The target was a Pseudomonas protein containing a domain of the kind found at the C-terminus of McjB, the microcin J25-processing protein. Its binding site combined a largely hydrophobic helical stretch, the loop leading into it, and an acidic patch flanked by arginines.

Target sequence, possibly one domain of the full protein: MNRDELMNLFDPMQEAELECDGFSRVVASVLIEKGLKPTLMAGTLTIRDRSVQPHFWVTFDGWTIDYQVRRWLGNEPWIPHGVFHQSDTEAVYAGTEVAAYVIPTGIRTLMLMSTKDLISQSQG

Starting sequence of the 89-residue minibinder: MIEILQEAEEKVKEGVKNGNAFEVMKKIARDVAIALKNSKKYTEEEKGELYVAAKSVVFKYVFAYYPGKPGILRYARRKLKKLIKKLRQ

Predicted complex (target, then binder):
Amino acid sequence: MNRDELMNLFDPMQEAELECDGFSRVVASVLIEKGLKPTLMAGTLTIRDRSVQPHFWVTFDGWTIDYQVRRWLGNEPWIPHGVFHQSDTEAVYAGTEVAAYVIPTGIRTLMLMSTKDLISQSQG
Amino acid sequence: MIEILQEAEEKVKEGVKNGNAFEVMKKIARDVAIALKNSKKYTEEEKGELYVAAKSVVFKYVFAYYPGKPGILRYARRKLKKLIKKLRQ
Repeated sequence: MNRDELMNLFDPMQEAELECDGFSRVVASVLIEKGLKPTLMAGTLTIRDRSVQPHFWVTFDGWTIDYQVRRWLGNEPWIPHGVFHQSDTEAVYAGTEVAAYVIPTGIRTLMLMSTKDLISQSQG
Repeated sequence: MIEILQEAEEKVKEGVKNGNAFEVMKKIARDVAIALKNSKKYTEEEKGELYVAAKSVVFKYVFAYYPGKPGILRYARRKLKKLIKKLRQ
């Protein structure tokens, strides 16, 4: 699976109301469901003098998948976003693997559901 | 809202044990969303941020008990404590 295919899967999710751990778990779940072997990571992300801990991200086939960097560290051009090679960026990821699982479809739907949608369903 | 969040861990733990994790999670998430919608204490932006934080705590409890990762539980409890402190301000 190439970068464009990964971006097609995950770009639509980038507005989801999730923190980095929830987002990364959904990313890992999607890849596992496709029969792929992603690695779910937890640890510290550092770029220059800025850092965030704990931070969660996914690696797969040499790609780093992290749509949450800019939420924590800013929007400067040297802050990566989405699907990238760590070596092409100033980002330093230090962490350990955390177990990843397929998230049941109903739970994943709730995780991705907006506040507005959730309230609308409770009223209907 | 604070009461909903304080009870969340035990309800999720019981739900996972009984095979009802999805329905328990759905109810907690809805109760939080409704409590925030009805609140006059916060701006709409603050409500959004609080909802994301609350949802994140509840999902950490789900993942702590299903499939059962003790390290996530310690993290979830820490995040809950911080969230409740913010809500009491």

The binder's helix 2 lay against the target's helical stretch, while helix 3 reached across the site to the acidic patch, with a small contribution from helix 4. All structures and effects discussed here were predicted by a structural model, so they are plausible but experimentally untested. Each variant was made from, and compared with, the best design so far, called the incumbent.

## Variant 1: M25->L

The replacement M25->L in helix 2 left predicted affinity essentially unchanged. Methionine had rested against target I107 and L110, whereas leucine kept only I107, and binder F59 lost contact with target L18. Exchanging one medium-sized hydrophobic residue for another apparently mattered little here, and the starting design remained the incumbent.

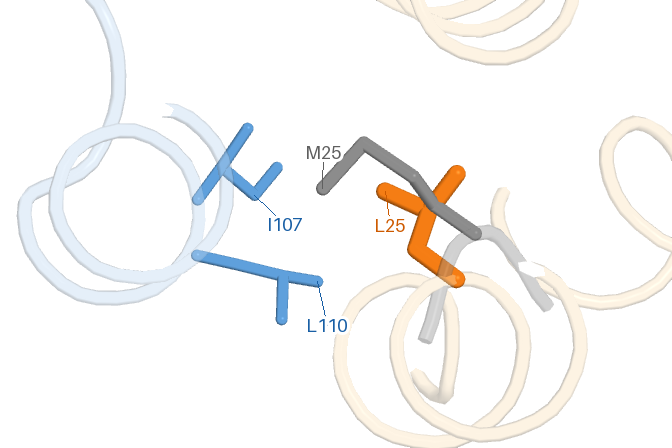
M25->L beside target I107 and L110, with the old side chain in gray, the new one in orange and target residues in blue. Only one of the repeated predictions is pictured each time, with dashes for its possible hydrogen bonds; the text goes by what most predictions agree on, which may be fewer bonds.

## Variant 2: A29->I and F63->V

Combining A29->I in helix 2 with F63->V in helix 3 was computed to be neutral. Isoleucine reached target L110 and L118, where alanine had only grazed the latter. Valine gave up the phenylalanine's packing against target R25, I103 and M111, although binder F59 picked up target G22 and R25. A gain may have offset a loss, or both effects may have been small. Neither replacement was kept.

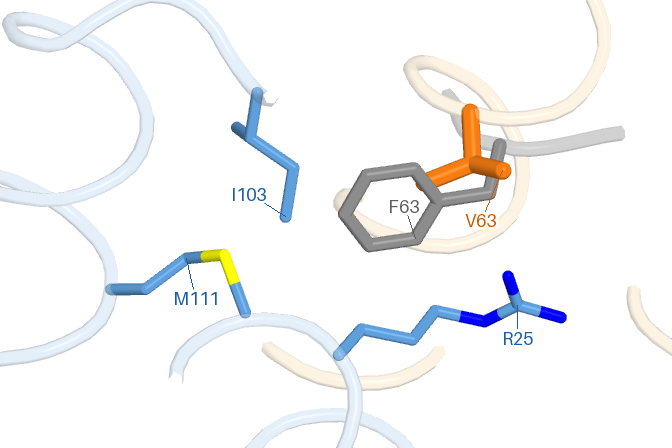
F63->V with target R25, I103 and M111.

## Variant 3: V62->Y

With V62->Y in helix 3, the modelled interface improved greatly. Valine had scarcely reached target I107, while tyrosine packed against it. The longer, broader side chain probably covered hydrophobic surface that valine had left exposed. Binder M25 lost its contacts with target I107 and L110, and binder F59 lost target L18, but these losses seem to have cost little. This variant became the incumbent.

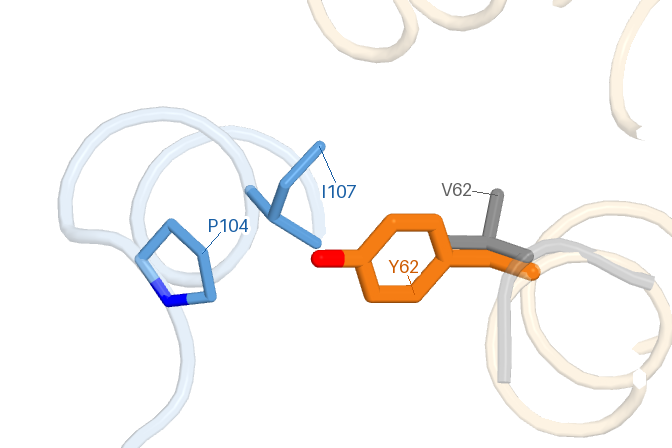
V62->Y with target P104 and I107.

## Variant 4: Y62->N and F63->I

Predicted affinity decreased when Y62->N and F63->I were made together in helix 3. Asparagine still touched target I107, but offered a small polar amide to a hydrocarbon side chain. Isoleucine made only marginal contacts where phenylalanine had packed against target R25, Y101, I103 and M111. Losing two adjacent rings plausibly thinned the interface, though their shares could not be separated. The incumbent stayed.

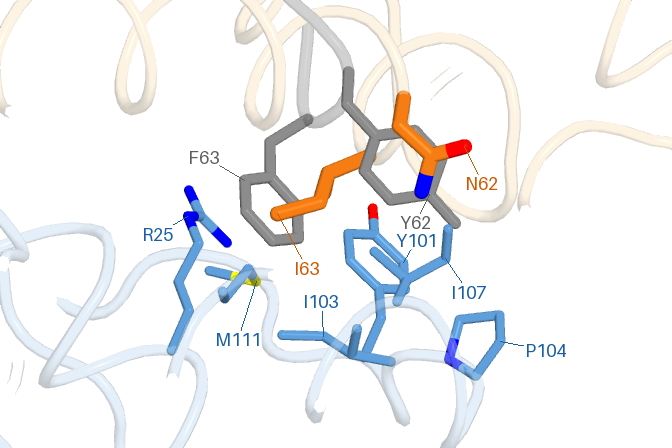
Y62->N and F63->I among target R25, Y101, I103, P104, I107 and M111.

## Variant 5: V52->R and P67->F

The helix 3 pair V52->R and P67->F was computed to be strongly favorable. Valine had contacted only target E17. Arginine lay along target E17, L18 and R71 and hydrogen-bonded to the backbone of A16 and L18. Its length and multiple donors suit exposed loop carbonyls, which may have outweighed the nearby positive charge of target R71.

Phenylalanine contacted target Y101, as proline had, but offered an aromatic face and may have eased the helix geometry. Binder K55 lost a backbone hydrogen bond to target M113, and binder K60 its salt bridge to target E19. Either replacement could have driven the gain, and both were carried forward.

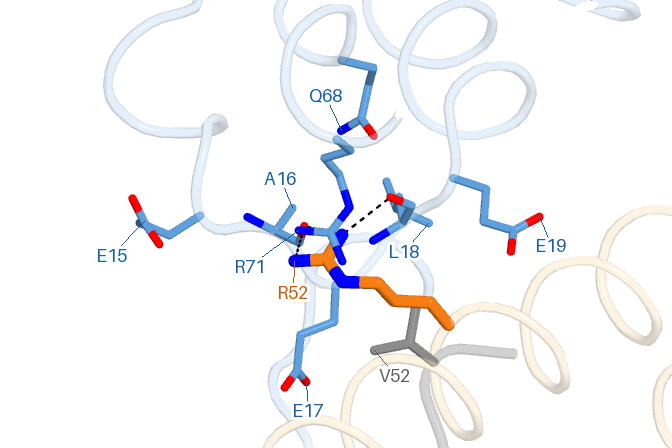
V52->R beside target residues E15 through E19, Q68 and R71.

## Variant 6: F59->V

F59->V in helix 3 made no appreciable difference to predicted affinity. The ring had spanned target I107, L110 and M111, and valine retained only M111. Binder M25 meanwhile regained target I107 and L110, so another side chain may have covered for the missing bulk. The incumbent kept F59.

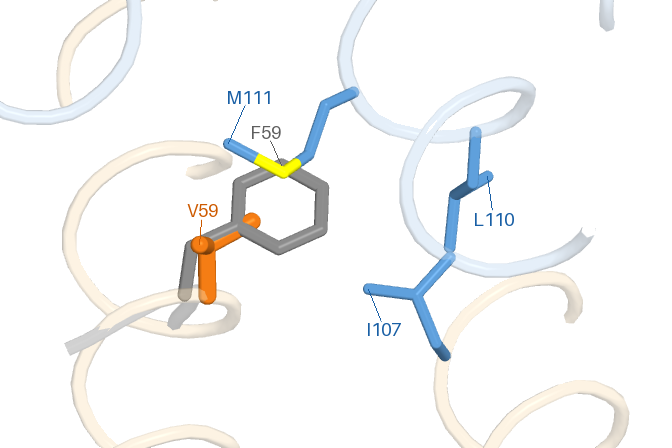
F59->V with target I107, L110 and M111.

## Variant 7: A33->T and R52->G

The modelled interface deteriorated with A33->T in helix 2 and R52->G in helix 3. Threonine preserved alanine's contacts with target T115 and I119. Glycine, however, lost the hydrogen bonds and nearly all the packing that arginine had made along the target's acidic loop, and it also tends to destabilize helices. That made position 52 the likelier cause, although it was not tested alone. The pair was dropped.

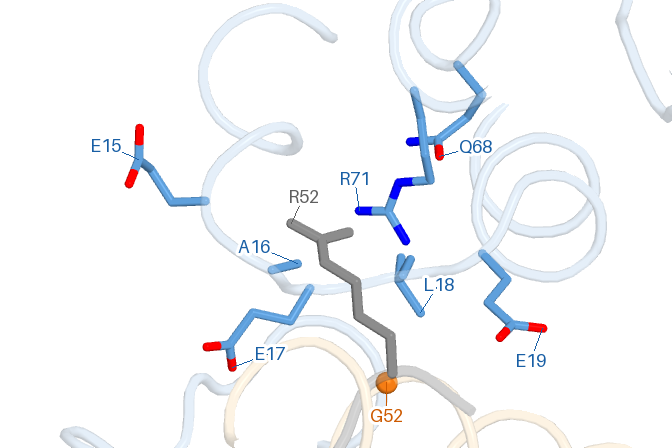
R52->G beside target residues E15 through E19, Q68 and R71.

## Variant 8: F59->V and Y62->I

Pairing F59->V with Y62->I was computed to be unfavorable. Valine again held only target M111, while isoleucine kept target I107 but lost the contact tyrosine had made with target P104. Since F59->V alone had been neutral on this incumbent, the result pointed to Y62->I, either by itself or through the loss of both rings. New packing by binder M25 did not make up the difference, and the incumbent stood.

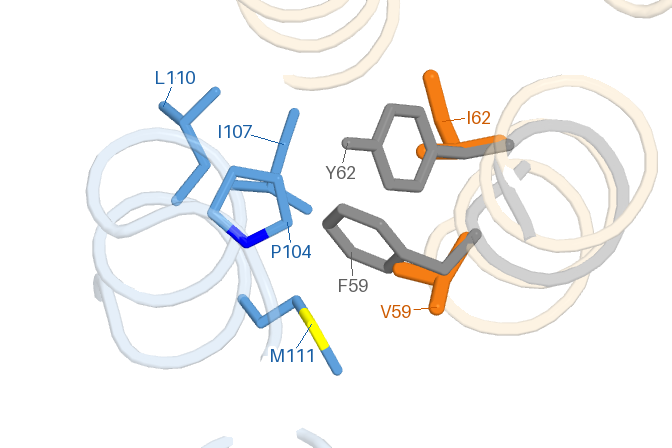
F59->V and Y62->I with target P104, I107, L110 and M111.

## Variant 9: K26->E and K69->M

Predicted affinity held steady after K26->E in helix 2 and K69->M in the loop following helix 3. Glutamate still lay against target L110 but lost lysine's hydrogen bond to target Q121, and methionine preserved the packing against target Y101. Neither positive charge appeared essential, perhaps because these contacts mainly used the lysines' carbon chains. The variant was not adopted.

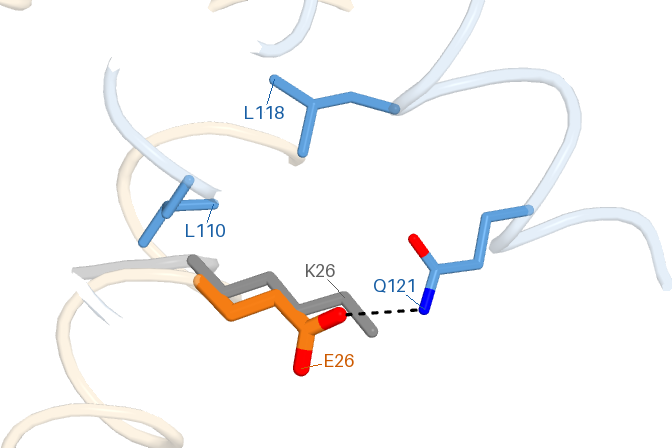
K26->E with target L110, L118 and Q121.

## Variant 10: I34->V

Trimming a helix 2 side chain with I34->V left the modelled interface about as good as before. Both residues contacted target I119, so isoleucine's extra carbon seemed dispensable. The incumbent retained I34.

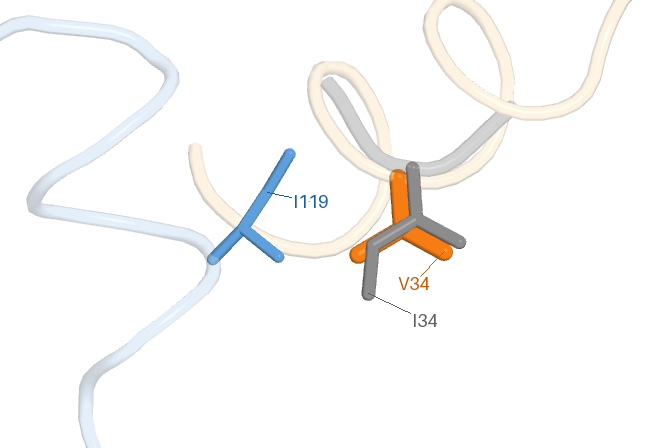
I34->V next to target I119.

## Variant 11: K60->N and K69->N

Predicted affinity increased with K60->N in helix 3 and K69->N in the following loop. At position 60, a hydrogen bond to target D21 replaced a salt bridge, and at position 69, a hydrogen bond to target Y101 replaced packing.

Helix 4 also became more involved. Binder Y75 hydrogen-bonded to target D21 and packed against target F56, while binder K79 formed a salt bridge with that same aspartate. A shorter residue at 60 may have made room for these partners, but the two replacements were not separated. Both entered the new incumbent.

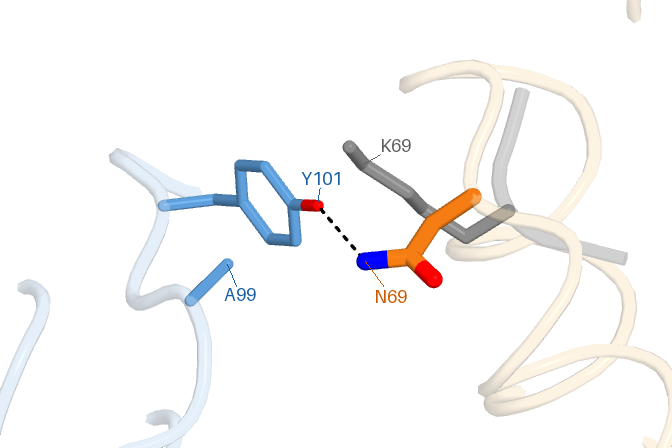
K69->N with target A99 and Y101.

## Variant 12: K26->V and E49->D

Together, K26->V in helix 2 and E49->D in helix 3 were computed to be neutral. Valine maintained the contact with target L110, while the shorter aspartate lost glutamate's salt bridge to target R71. That ion pair may have been worth little, as is common where water competes for the charges. Neither change was retained.

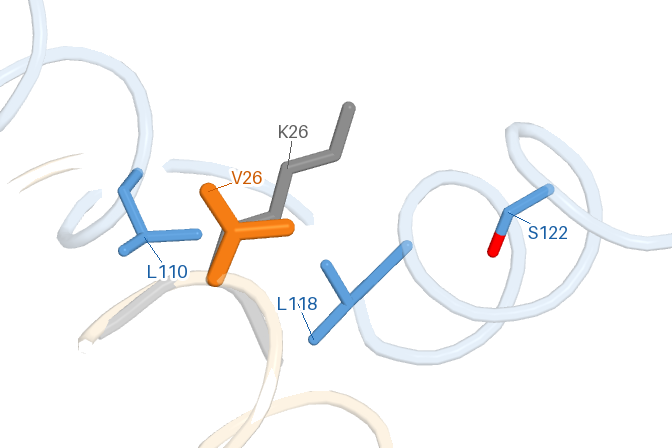
K26->V with target L110, L118 and S122.

## Variant 13: R30->H

R30->H in helix 2 hardly moved predicted affinity. Histidine reproduced arginine's packing against target L118 and S122 as well as its hydrogen bond to S122, suggesting that a different polar side chain could do the same job. The incumbent was unchanged.

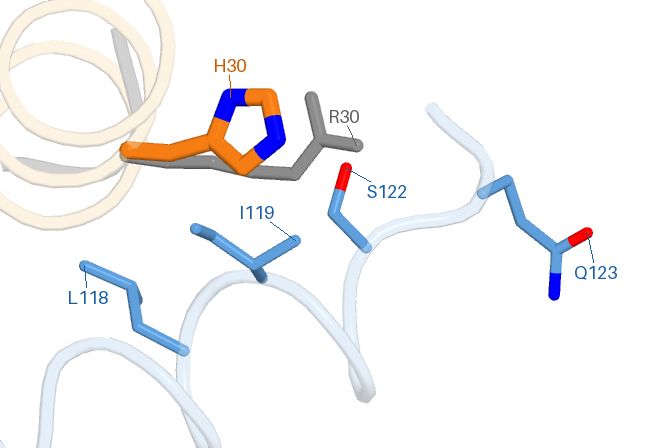
R30->H with target L118, I119, S122 and Q123.

## Variant 14: R30->F and S56->H

With R30->F in helix 2 and S56->H in helix 3, the modelled interface deteriorated sharply. Phenylalanine lay against target I119, S122 and Q123, giving up target L118 and the hydrogen bond to S122. Histidine kept serine's hydrogen bond to target D21 and added contact with target E19.

Elsewhere, binder Y75 lost target D21 and F56, and binder E49 lost its salt bridge to target R71. A bulkier residue at 56 may have disturbed the polar network, but the change at 30 could also have been responsible. Both were discarded.

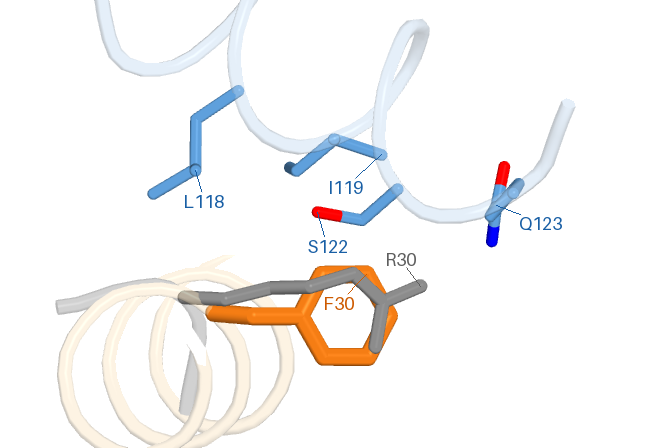
R30->F with target L118, I119, S122 and Q123.

## Variant 15: N60->D and Y62->S

N60->D and Y62->S in helix 3 produced a large decrease in predicted affinity. Aspartate formed a salt bridge with target R25, but put a negative charge beside target D21, where asparagine had made a hydrogen bond. Binder Y75 lost its bond to that residue too. Serine lost target P104 and only brushed I107. Charge repulsion and lost hydrophobic cover were both plausible causes, and the incumbent stayed.

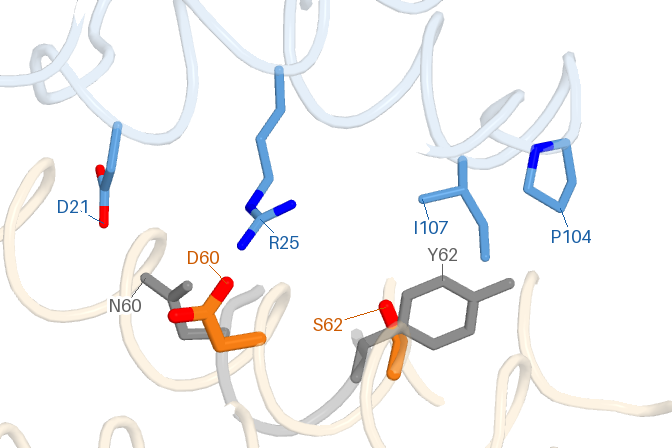
N60->D and Y62->S with target D21, R25, P104 and I107.

## Variant 16: M25->A

The helix 2 replacement M25->A was computed to have little effect. In this incumbent, methionine only skimmed target I107 and L110, so there was little packing to lose, and binder F22 gained contact with target L110. This agreed with the earlier tolerance of leucine. The incumbent kept M25.

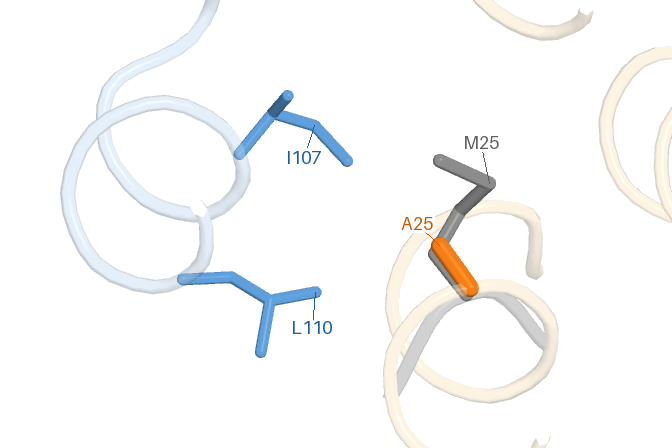
M25->A with target I107 and L110.

## Variant 17: N60->A

After N60->A in helix 3, predicted affinity was about the same. Alanine made no persistent target contact, and target D21 lost both its hydrogen bond from position 60 and its salt bridge with binder K79. Those interactions therefore seemed dispensable. The gain in variant 11 may have owed more to removing the lysine, engaging binder Y75 or changing position 69. Alanine was not adopted.

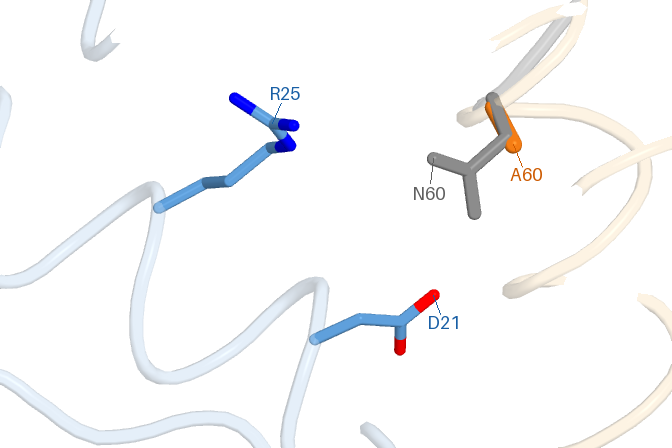
N60->A with target D21 and R25.

## The resulting design

The best design overall was variant 11, carrying V52->R, K60->N, V62->Y, P67->F and K69->N. Its predicted affinity was far higher than that of the start, and its interface was modelled with confidence.

Final sequence: MIEILQEAEEKVKEGVKNGNAFEVMKKIARDVAIALKNSKKYTEEEKGELYRAAKSVVFNYYFAYYFGNPGILRYARRKLKKLIKKLRQ

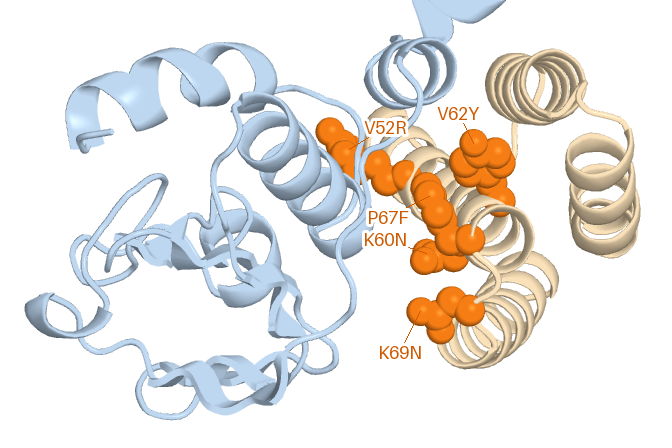
The final complex, with the target in pale blue, the binder in pale orange and side chains that differ from the start as orange spheres.

## What this target wants from a binder

The predictions favored an interface carried mainly by helix 3. The clearest preference was for tyrosine at binder position 62, covering target P104 and I107. Arginine at 52 along the acidic loop and phenylalanine at 67 against target Y101 were favored as a pair, although the arginine's backbone hydrogen bonds did not persist in the final model. Binder F59 and F63 added hydrophobic packing, yet each became valine without a clear penalty in a variant where other contacts grew.

Near target D21, the predictions favored small, uncharged side chains: serine at binder position 56 and asparagine or alanine at 60, with binder Y75 reaching in from helix 4. Asparagine at 69 accompanied this arrangement and hydrogen-bonded to target Y101. Helix 2 was more permissive, accepting several replacements along target L110, L118 and I119.

The changes to avoid were a smaller residue at binder position 62, glycine at 52, a negative charge at 60, and histidine at 56 combined with phenylalanine at 30. Each of these warnings came from a double replacement, so they are less certain than the predicted benefit of tyrosine at 62.